The target is the sporulation protein YqfC from Eubacteriales, or possibly one domain of it.

Target sequence: MQEHAREAVVSALKLPKDVMMGEVLLSFIGRQAVLIENYRSIVLYTDTLVKLQARNCRVLIHGARLTIEYYTSDEMRIAGFIQSVEFESS

The site comprises strand residues Ile42, Val43, Leu44, Tyr45, Thr46, Ile68, Tyr70 and Tyr71, and loop residues Asp47, Leu66, Thr72 and Ser73.

Starting minibinder, 92 residues: NIPKPEPIKPNQKIIPTIKPFKDVKIEILGEKENGNKQLLKIEDKDGKISRYLVEYYVNAVEVKDLSTGEEVSLEDFEKEYGVILEFKIVIQ

The predicted pose of the binder on its target:
């Protein structure tokens, strides 16, 4: 029966990409680094905390010896020892 | 009354110039929004590291200490580190 498979394909094509547009994206290299896309601004930046504002939330990256390796309109990369990541509603 | 900060327009770009006149190391870690936001790391003569976000507007320059999240006055920032922050606005 092909009708059920056709409906499933249409659903899969519409949901994940539309929901992910504009969302903050975090890509980890273990606990050594995180690449962050779609952030709006830096709220705090110390050796132990990088706090970022995103569209709908704040992202708190806790660690040790944290450094922002580069900061551009599209992305930033944070290196160091990452201990935890939290999200706050905003 | 102090006028509200006026953002640059989408067809405008900030060309910032940082002029040190004391013994301080300034590293620009990056820029976003056509140069209107600059992330700075400053090492003073004693080796102390400080981190700032500088935001350039048509009519103002705002400086935020990223260790505290608090705005600092441009005059105090320039005196503290022996620097002058200048900028141009260009059309592209």
């Amino acid at each position: 029966m092909q009708e059920h498979a056709r409906e499933a394909v249409v659903s899969a094509l519409k949901l994940p990409k539309d929901v992910m547009m504009g969302e903050v994206l975090l890509s980890f290299i273990g606990r050594q680094a995180v690449l962050i896309e779609n952030y709006r601004s830096i709220v705090l930046y110390t050796d132990t905390l990088v706090k970022l504002q995103a569209r709908n939330c704040r992202v708190l990256i806790h660690g040790a010896r944290l450094t922002i390796e580069y900061y551009t309109s599209d992305e930033m990369r944070i290196a160091g020892f990452i201990q935890s990541v939290e999200f706050e509603s905003s | 009354n102090i006028p509200k900060p006026e953002p640059i327009k989408p067809n405008q770009k900030i060309i910032p110039t940082i002029k040190p006149f004391k013994d301080v190391k300034i590293e620009i870690l990056g820029e976003k929004e056509n140069g209107n936001k600059q992330l700075l790391k400053i090492e003073d003569k004693d080796g102390k590291i400080s981190r700032y976000l500088v935001e350039y507007y048509v009519n103002a320059v705002e400086v935020k200490d990223l260790s505290t999240g608090e705005e600092v006055s441009l005059e105090d920032f320039e005196k503290e580190y022996g620097v002058i922050l200048e900028f141009k606005i260009v059309i592209q």

Every structure and binding effect here is computed, not measured. Substitutions are always in the binder, and the residues they touch are the target's. Each variant is made from, and compared with, the best design so far.

The binder's loop residue Glu31 shares a backbone hydrogen bond with target Tyr71. Lys32 rests against Tyr39, Tyr71 and Ser73 and bonds to Arg40's backbone. After E31D and K32F, how well does the binder bind?

Result: Probably less well, and no reliable pose emerges. Phenylalanine cannot donate lysine's side-chain hydrogen bond, though the shorter Asp31 may also matter.

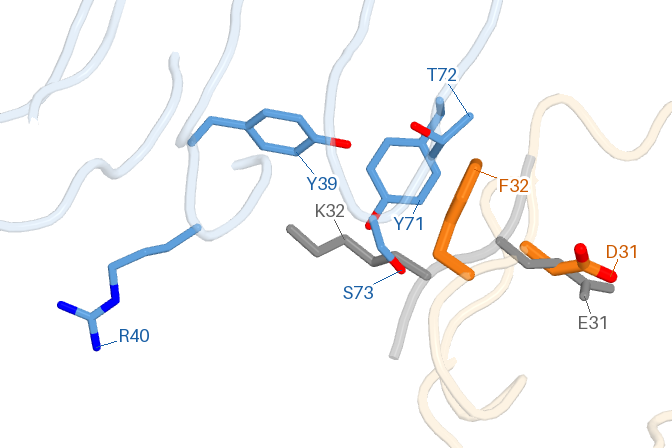
K32F and E31D on the earlier pose near target Arg40 and Tyr71, with old side chains gray, new ones orange and target residues blue. The close-ups each come from a single predicted structure, whose polar contacts are dashed; the text follows the consensus of the predictions, so the two can differ.

The binder's strand residues Pro20 and Phe87 make no lasting target contact. Should I worry that P20Q and F87K might wreck binding?

Result: No, they are predicted to enhance it, and both are carried forward. Neither new residue holds the target either, so contacts don't explain the gain.

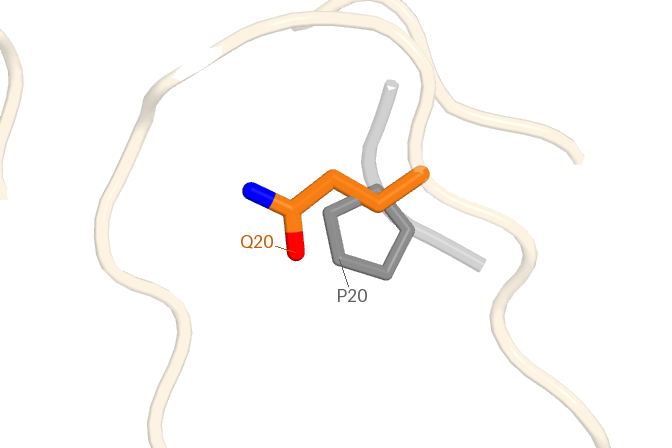
P20Q, with no target residue close enough to draw.

Binder Glu31 bonds to target Tyr71, and strand residue Leu53 lies against it. Loop residue Leu66 covers Ile42 and Tyr45, pairing backbones with the latter. Are E31Q, L53R and L66I a gain, a loss or neutral?

Result: A large predicted loss, with placement uncertain. Arginine puts charge at a hydrophobic contact, and isoleucine's branch near the backbone could disturb the pairing.

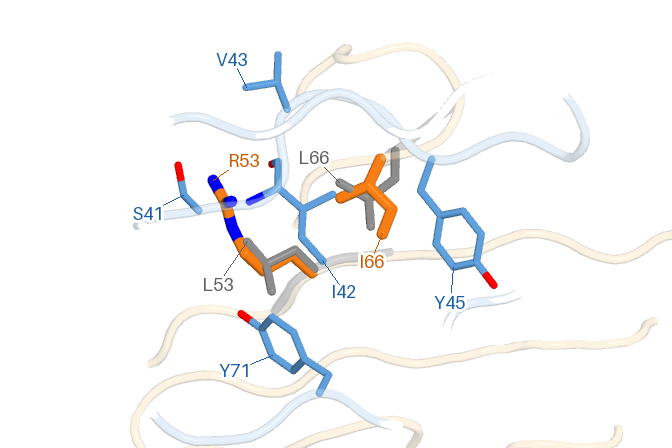
L66I and L53R on the earlier pose near target Ile42, Tyr45 and Tyr71.

The binder's strand residue Gly30 grazes target Tyr71, which Leu53 also contacts. If it carried G30M and L53F, would binding get stronger?

Result: No, it is expected to weaken sharply, with no dependable pose. Both substitutions add bulk, possibly crowding Tyr71.

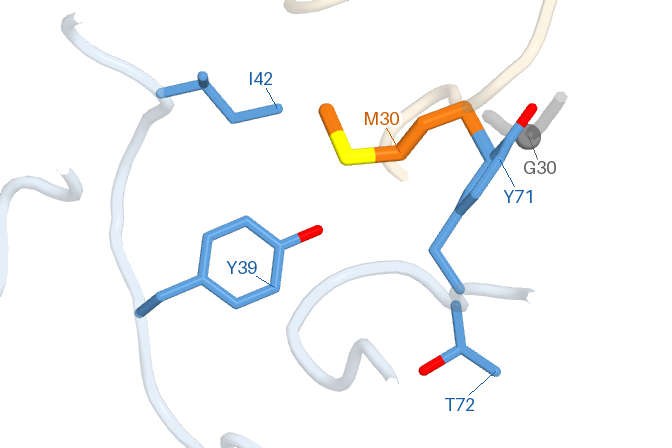
G30M near target Tyr71 and Thr72.

On the binder's strands, Leu29 now only brushes target Tyr45, Ile68, Tyr70 and Tyr71, while Leu39 nestles against Ile42, Tyr45, Ile68 and Tyr71. Leu66 pairs with Tyr45. Weaker or stronger with L29K, L39F and L66P?

Result: Much weaker in the prediction, and the pose is unresolved. Proline lacks the backbone NH that pairing may need, while the other changes bring charge and bulk to a hydrophobic patch.

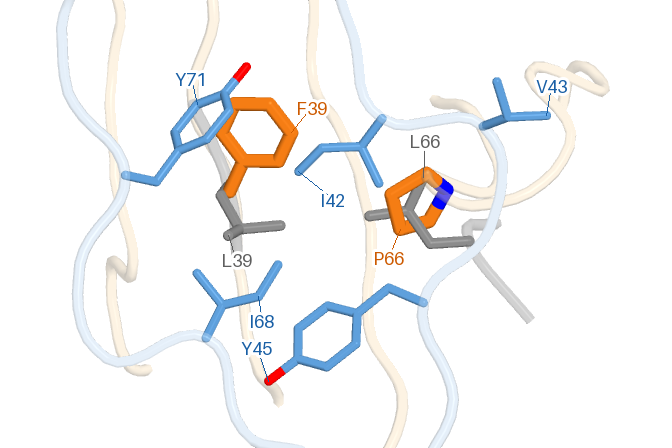
L39F and L66P on the earlier pose near target Ile42, Tyr45 and Ile68.

Binder Leu29 skirts that patch, and Leu39 sits in it. After L29Y and L39R, how well does the binder bind?

Result: Probably far less well, with no trustworthy placement. Burying arginine against target Ile42 and Ile68 is a plausible cost, though Tyr29 may contribute.

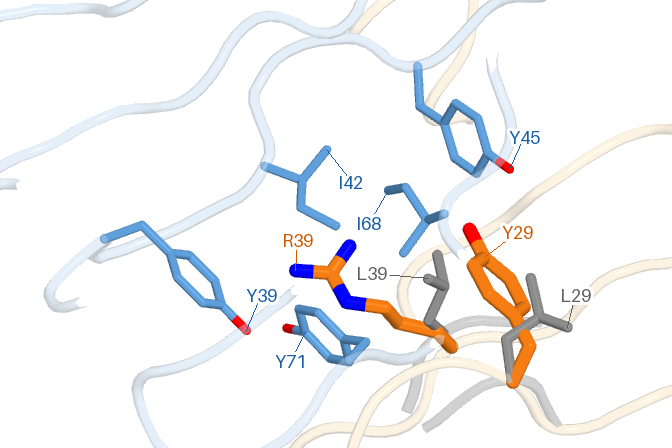
L39R and L29Y on the earlier pose near target Ile42, Ile68 and Tyr71.

The binder's strand residue Arg51 leans on target Tyr45 and forms a salt bridge with Asp47. Leu66 meets Ile42 and Tyr45. Should I worry about R51K and L66F?

Result: Yes, binding is predicted to worsen greatly, leaving the pose in doubt. Lysine keeps the charge but lacks arginine's flat end, and phenylalanine may not fit leucine's space.

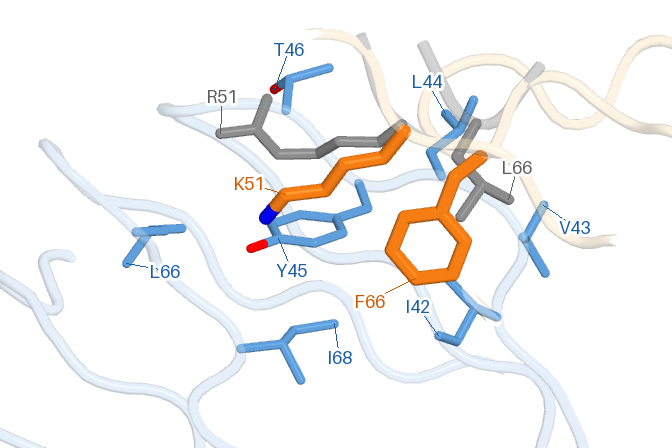
L66F and R51K on the earlier pose near target Ile42 and Tyr45.

Binder Lys32 now touches target Tyr39, Tyr71, Thr72 and Ser73, bonding to the backbones of Arg40 and Ser73. Leu66 rests on Ile42 and Tyr45. Are K32L and L66K a gain, a loss or neutral?

Result: A heavy computed loss, without a clear pose. The exchange probably mismatches both places, removing a hydrogen-bond donor from one and charging the other.

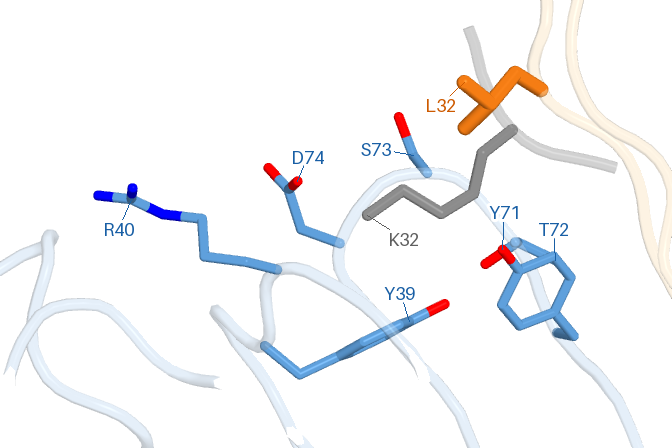
K32L on the earlier pose near target Arg40, Tyr71 and Ser73.

Binder Glu31 and Lys32 hold the region around target Tyr71, and Leu66 holds Tyr45. With E31L, K32T and L66Q, would binding get stronger?

Result: No, it is modelled as much weaker, with no settled pose. Threonine may lack lysine's reach, and glutamine brings polarity to a hydrophobic contact.

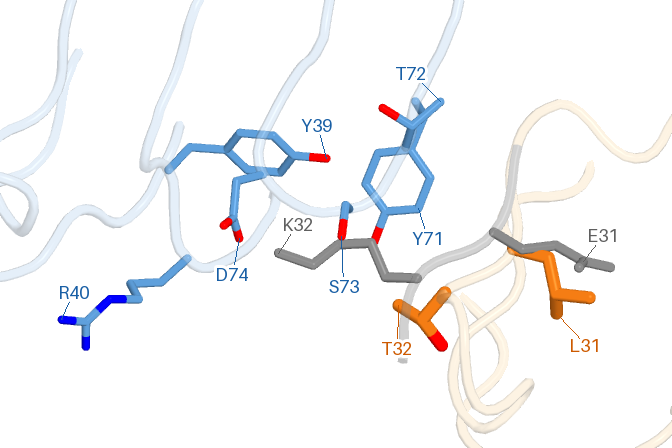
K32T and E31L on the earlier pose near target Tyr71 and Ser73.

The binder's strand residue Lys37 lightly touches target Tyr71, and loop residue Thr68 grazes Leu44. Weaker or stronger with K37Y and T68V?

Result: Predicted weaker, with uncertain placement. Such faint contacts don't explain the drop.

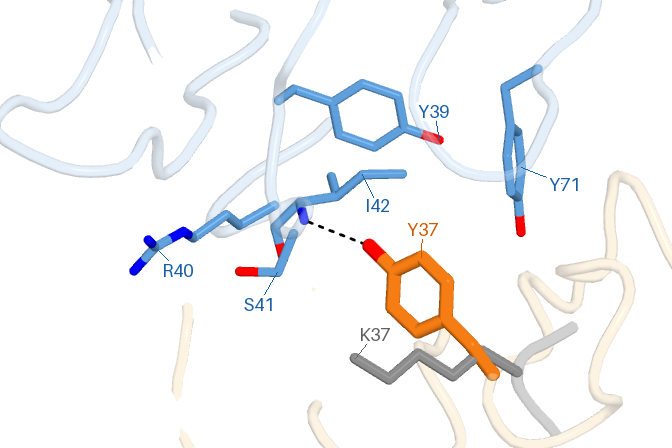
K37Y near target Tyr39, Ile42 and Tyr71.

Binder Lys32 bonds to target Arg40 and Ser73, while Leu66 covers Ile42 and Tyr45. After K32Q and L66F, how well does the binder bind?

Result: Probably much less well, and no firm pose appears. Phe66 features in a second loss, casting suspicion on its bulk, but the shorter, uncharged Gln32 could also be responsible.

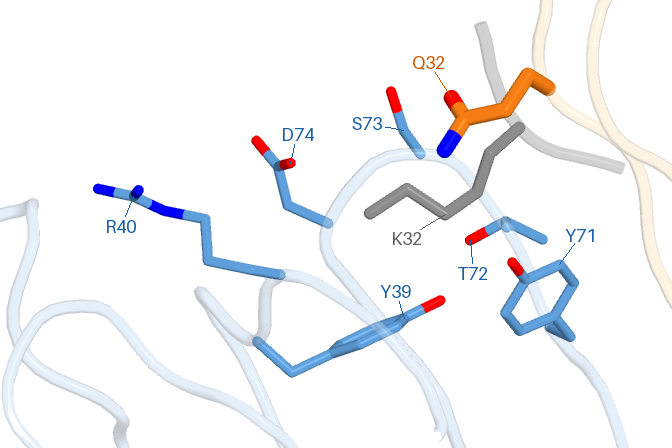
K32Q on the earlier pose near target Arg40 and Ser73.

Binder Leu29 skirts the hydrophobic patch, Leu53 contacts target Tyr71, and loop residue Ser67 brushes Leu44, Tyr45 and Thr46. Should I worry about L29M, L53M and S67D?

Result: Yes, a steep decline is predicted, with no credible pose. Flexible methionines may fit less snugly, or Asp67 may be unwelcome near target Asp47.

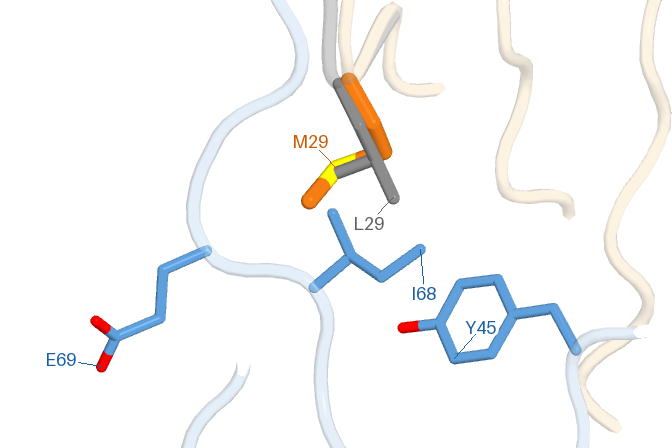
L29M on the earlier pose near target Tyr45 and Ile68.

Binder Lys32 reaches the backbones of target Arg40 and Ser73, and Arg51 bridges to Asp47. Are K32Y and R51I a gain, a loss or neutral?

Result: A large predicted loss, with the pose undetermined. Isoleucine cannot form the salt bridge, and tyrosine may suit lysine's polar contacts poorly.

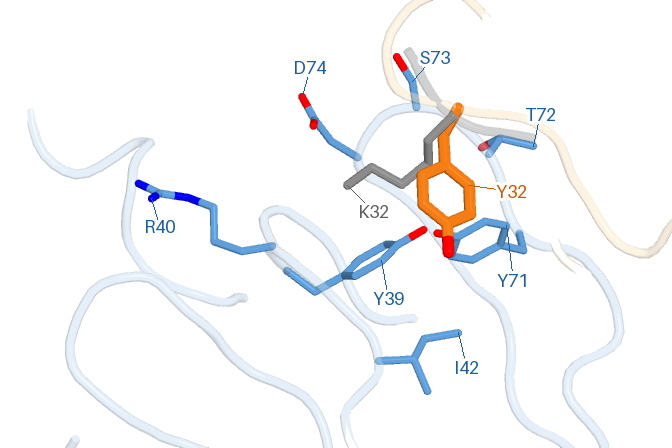
K32Y on the earlier pose near target Arg40, Tyr71 and Ser73.

Binder Leu29 only brushes target Tyr45, Ile68, Tyr70 and Tyr71, and Thr68 grazes Leu44. With L29F and T68K, would binding get stronger?

Result: Yes, much stronger by prediction, and both are carried forward. Phe29 lies against Glu69, Tyr70 and Tyr71, and its backbone bonds to Tyr71. Lys68 still only grazes Leu44. Binder Glu31 trades its backbone pairing with Tyr71 for packing against Tyr71 and Thr72 and a bond to Ser73's backbone, while binder Lys32 stops packing against Tyr39 and Tyr71. The ring plausibly fills space that leucine leaves open, though its effect is not isolated.

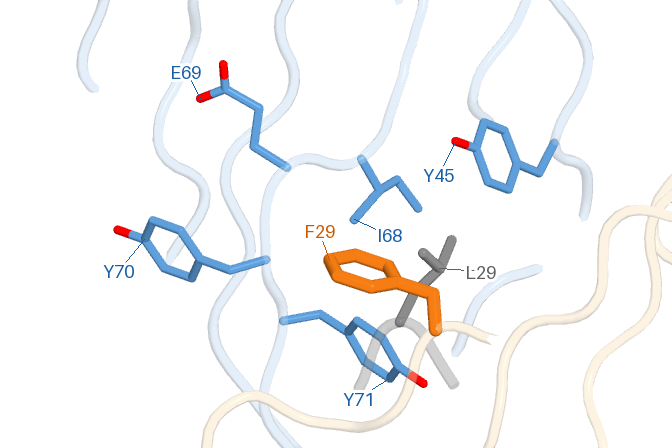
L29F near target Glu69, Tyr70 and Tyr71.

Binder Gly30 grazes target Tyr71, Ser67 brushes Leu44, Tyr45 and Thr46, and strand residue Lys88 has no stable target contact. Weaker or stronger with G30D, S67G and K88E?

Result: Predicted stronger, and all three are carried forward. Their own contacts are unchanged, but binder Glu33 gains packing against target Thr72, and Leu39 against Ile42. Glycine may let the loop settle, though no single substitution can be credited.

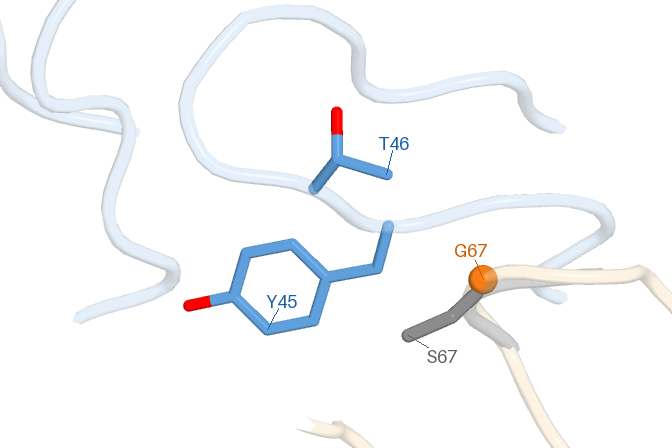
S67G near target Tyr45 and Thr46.

Binder Asp30 lightly touches target Tyr71, and Lys37 now bonds to that tyrosine through its own backbone. After D30A and K37L, how well does the binder bind?

Result: Probably far less well, with no reliable pose. Leucine has the same backbone bonding groups, so the contacts offer no direct explanation.

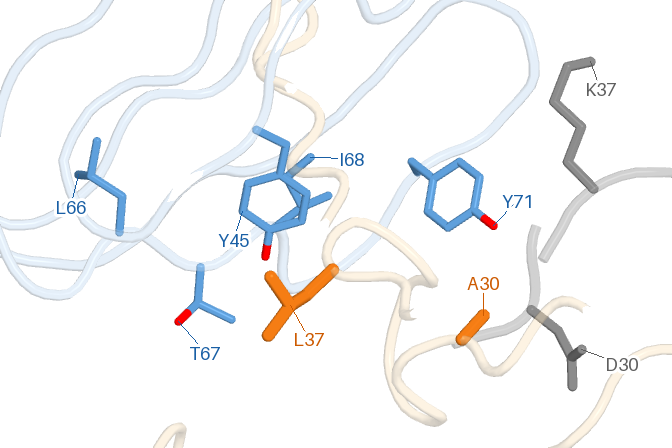
K37L and D30A on the earlier pose near target Ile68 and Tyr71.

Binder Glu31 engages target Tyr71, Thr72 and Ser73, Arg51 bridges to Asp47, and strand residue Gly69 grazes Val43 and Leu44. Should I worry about E31S, R51S and G69I?

Result: Yes, binding is expected to worsen markedly, and placement becomes doubtful. The serines are probably too short to keep those contacts, while isoleucine may crowd glycine's space.

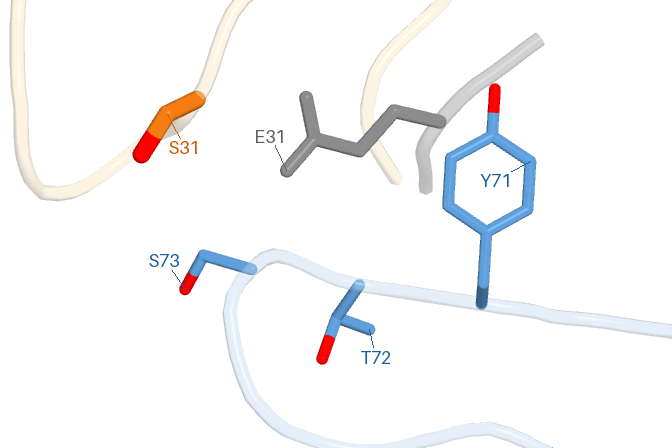
E31S on the earlier pose near target Tyr71, Thr72 and Ser73.

Binder Leu39 fills the hydrophobic patch, its backbone bonding to target Tyr71, and Leu66 covers Ile42 and Tyr45. Are L39P and L66E a gain, a loss or neutral?

Result: A severe computed loss, without a convincing pose. Proline likely disrupts the strand, and glutamate places charge against hydrophobic side chains.

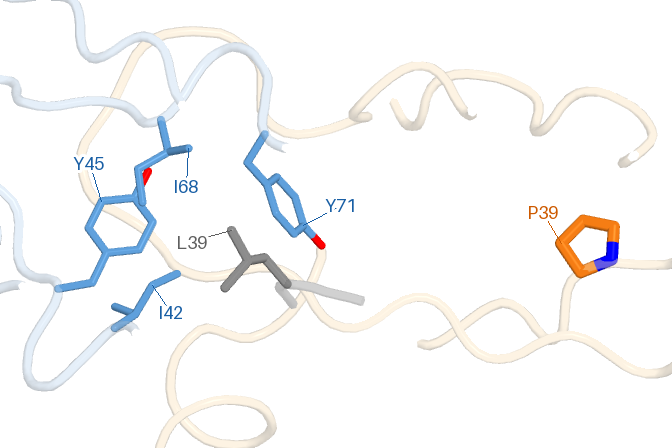
L39P on the earlier pose near target Ile42, Tyr45, Ile68 and Tyr71.

Binder Phe29's steady contact is now its backbone bond to target Tyr71, which Asp30 grazes. With F29Y and D30L, would binding get stronger?

Result: No, it is predicted to weaken greatly, with no assured pose. Tyrosine's hydroxyl may fit poorly, consistent with the earlier L29Y variant. However, both earlier variants with a nonpolar side chain at 30 also lose ground, so either substitution could be responsible.

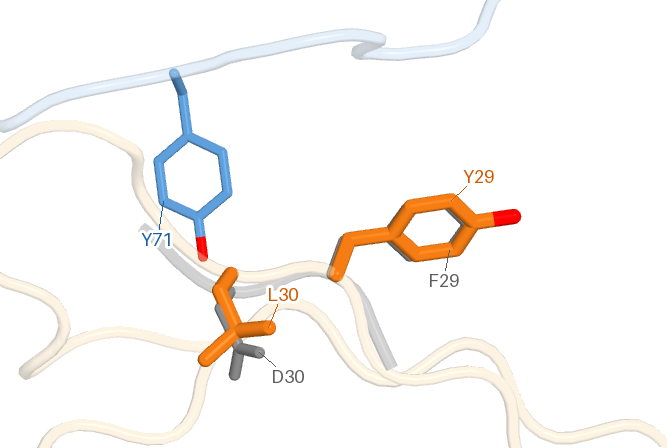
D30L and F29Y on the earlier pose near target Tyr71.

The best design overall carries P20Q, L29F, G30D, S67G, T68K, F87K and K88E. It has a confidently modelled interface and is predicted to bind far better than the start.

Final sequence: NIPKPEPIKPNQKIIPTIKQFKDVKIEIFDEKENGNKQLLKIEDKDGKISRYLVEYYVNAVEVKDLGKGEEVSLEDFEKEYGVILEKEIVIQ

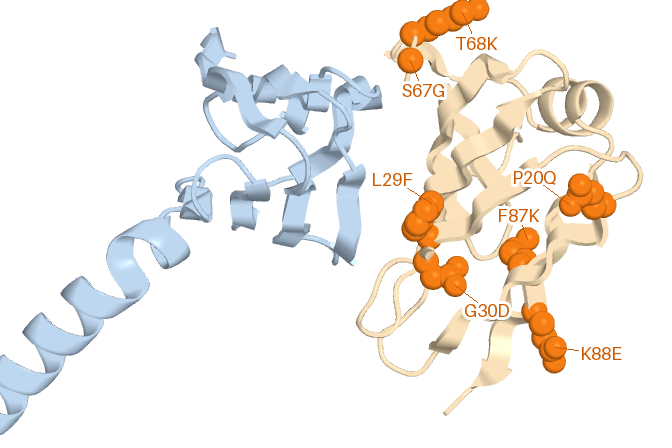
The final complex, target pale blue and binder pale orange, with side chains that differ from the start as orange spheres.

What does this target want from a binder? The predictions favor leucine at binder positions 39 and 66, covering target Ile42 and Tyr45. Leu39 also reaches Ile68 and Tyr71, and Leu66 pairs its backbone with Tyr45. They favor arginine at 51, lying against Tyr45 and bridging to Asp47. Around target Tyr71, which takes backbone hydrogen bonds from binder positions 29, 31, 32, 37 and 39, they favor phenylalanine at 29 and long, charged side chains in the loop: Glu31 reaching Thr72 and Ser73, Lys32 against Tyr70 and Tyr71, and Glu33 against Thr72. Binder Asp30, Lys37, Leu53 and Gly67 also appear worth keeping.

The predictions discourage charge, proline or larger rings at binder positions 39 and 66, tyrosine at 29, nonpolar side chains at 30, and replacing Glu31, Lys32 or Arg51. Because every variant combines substitutions, these preferences are inferred from groups of changes.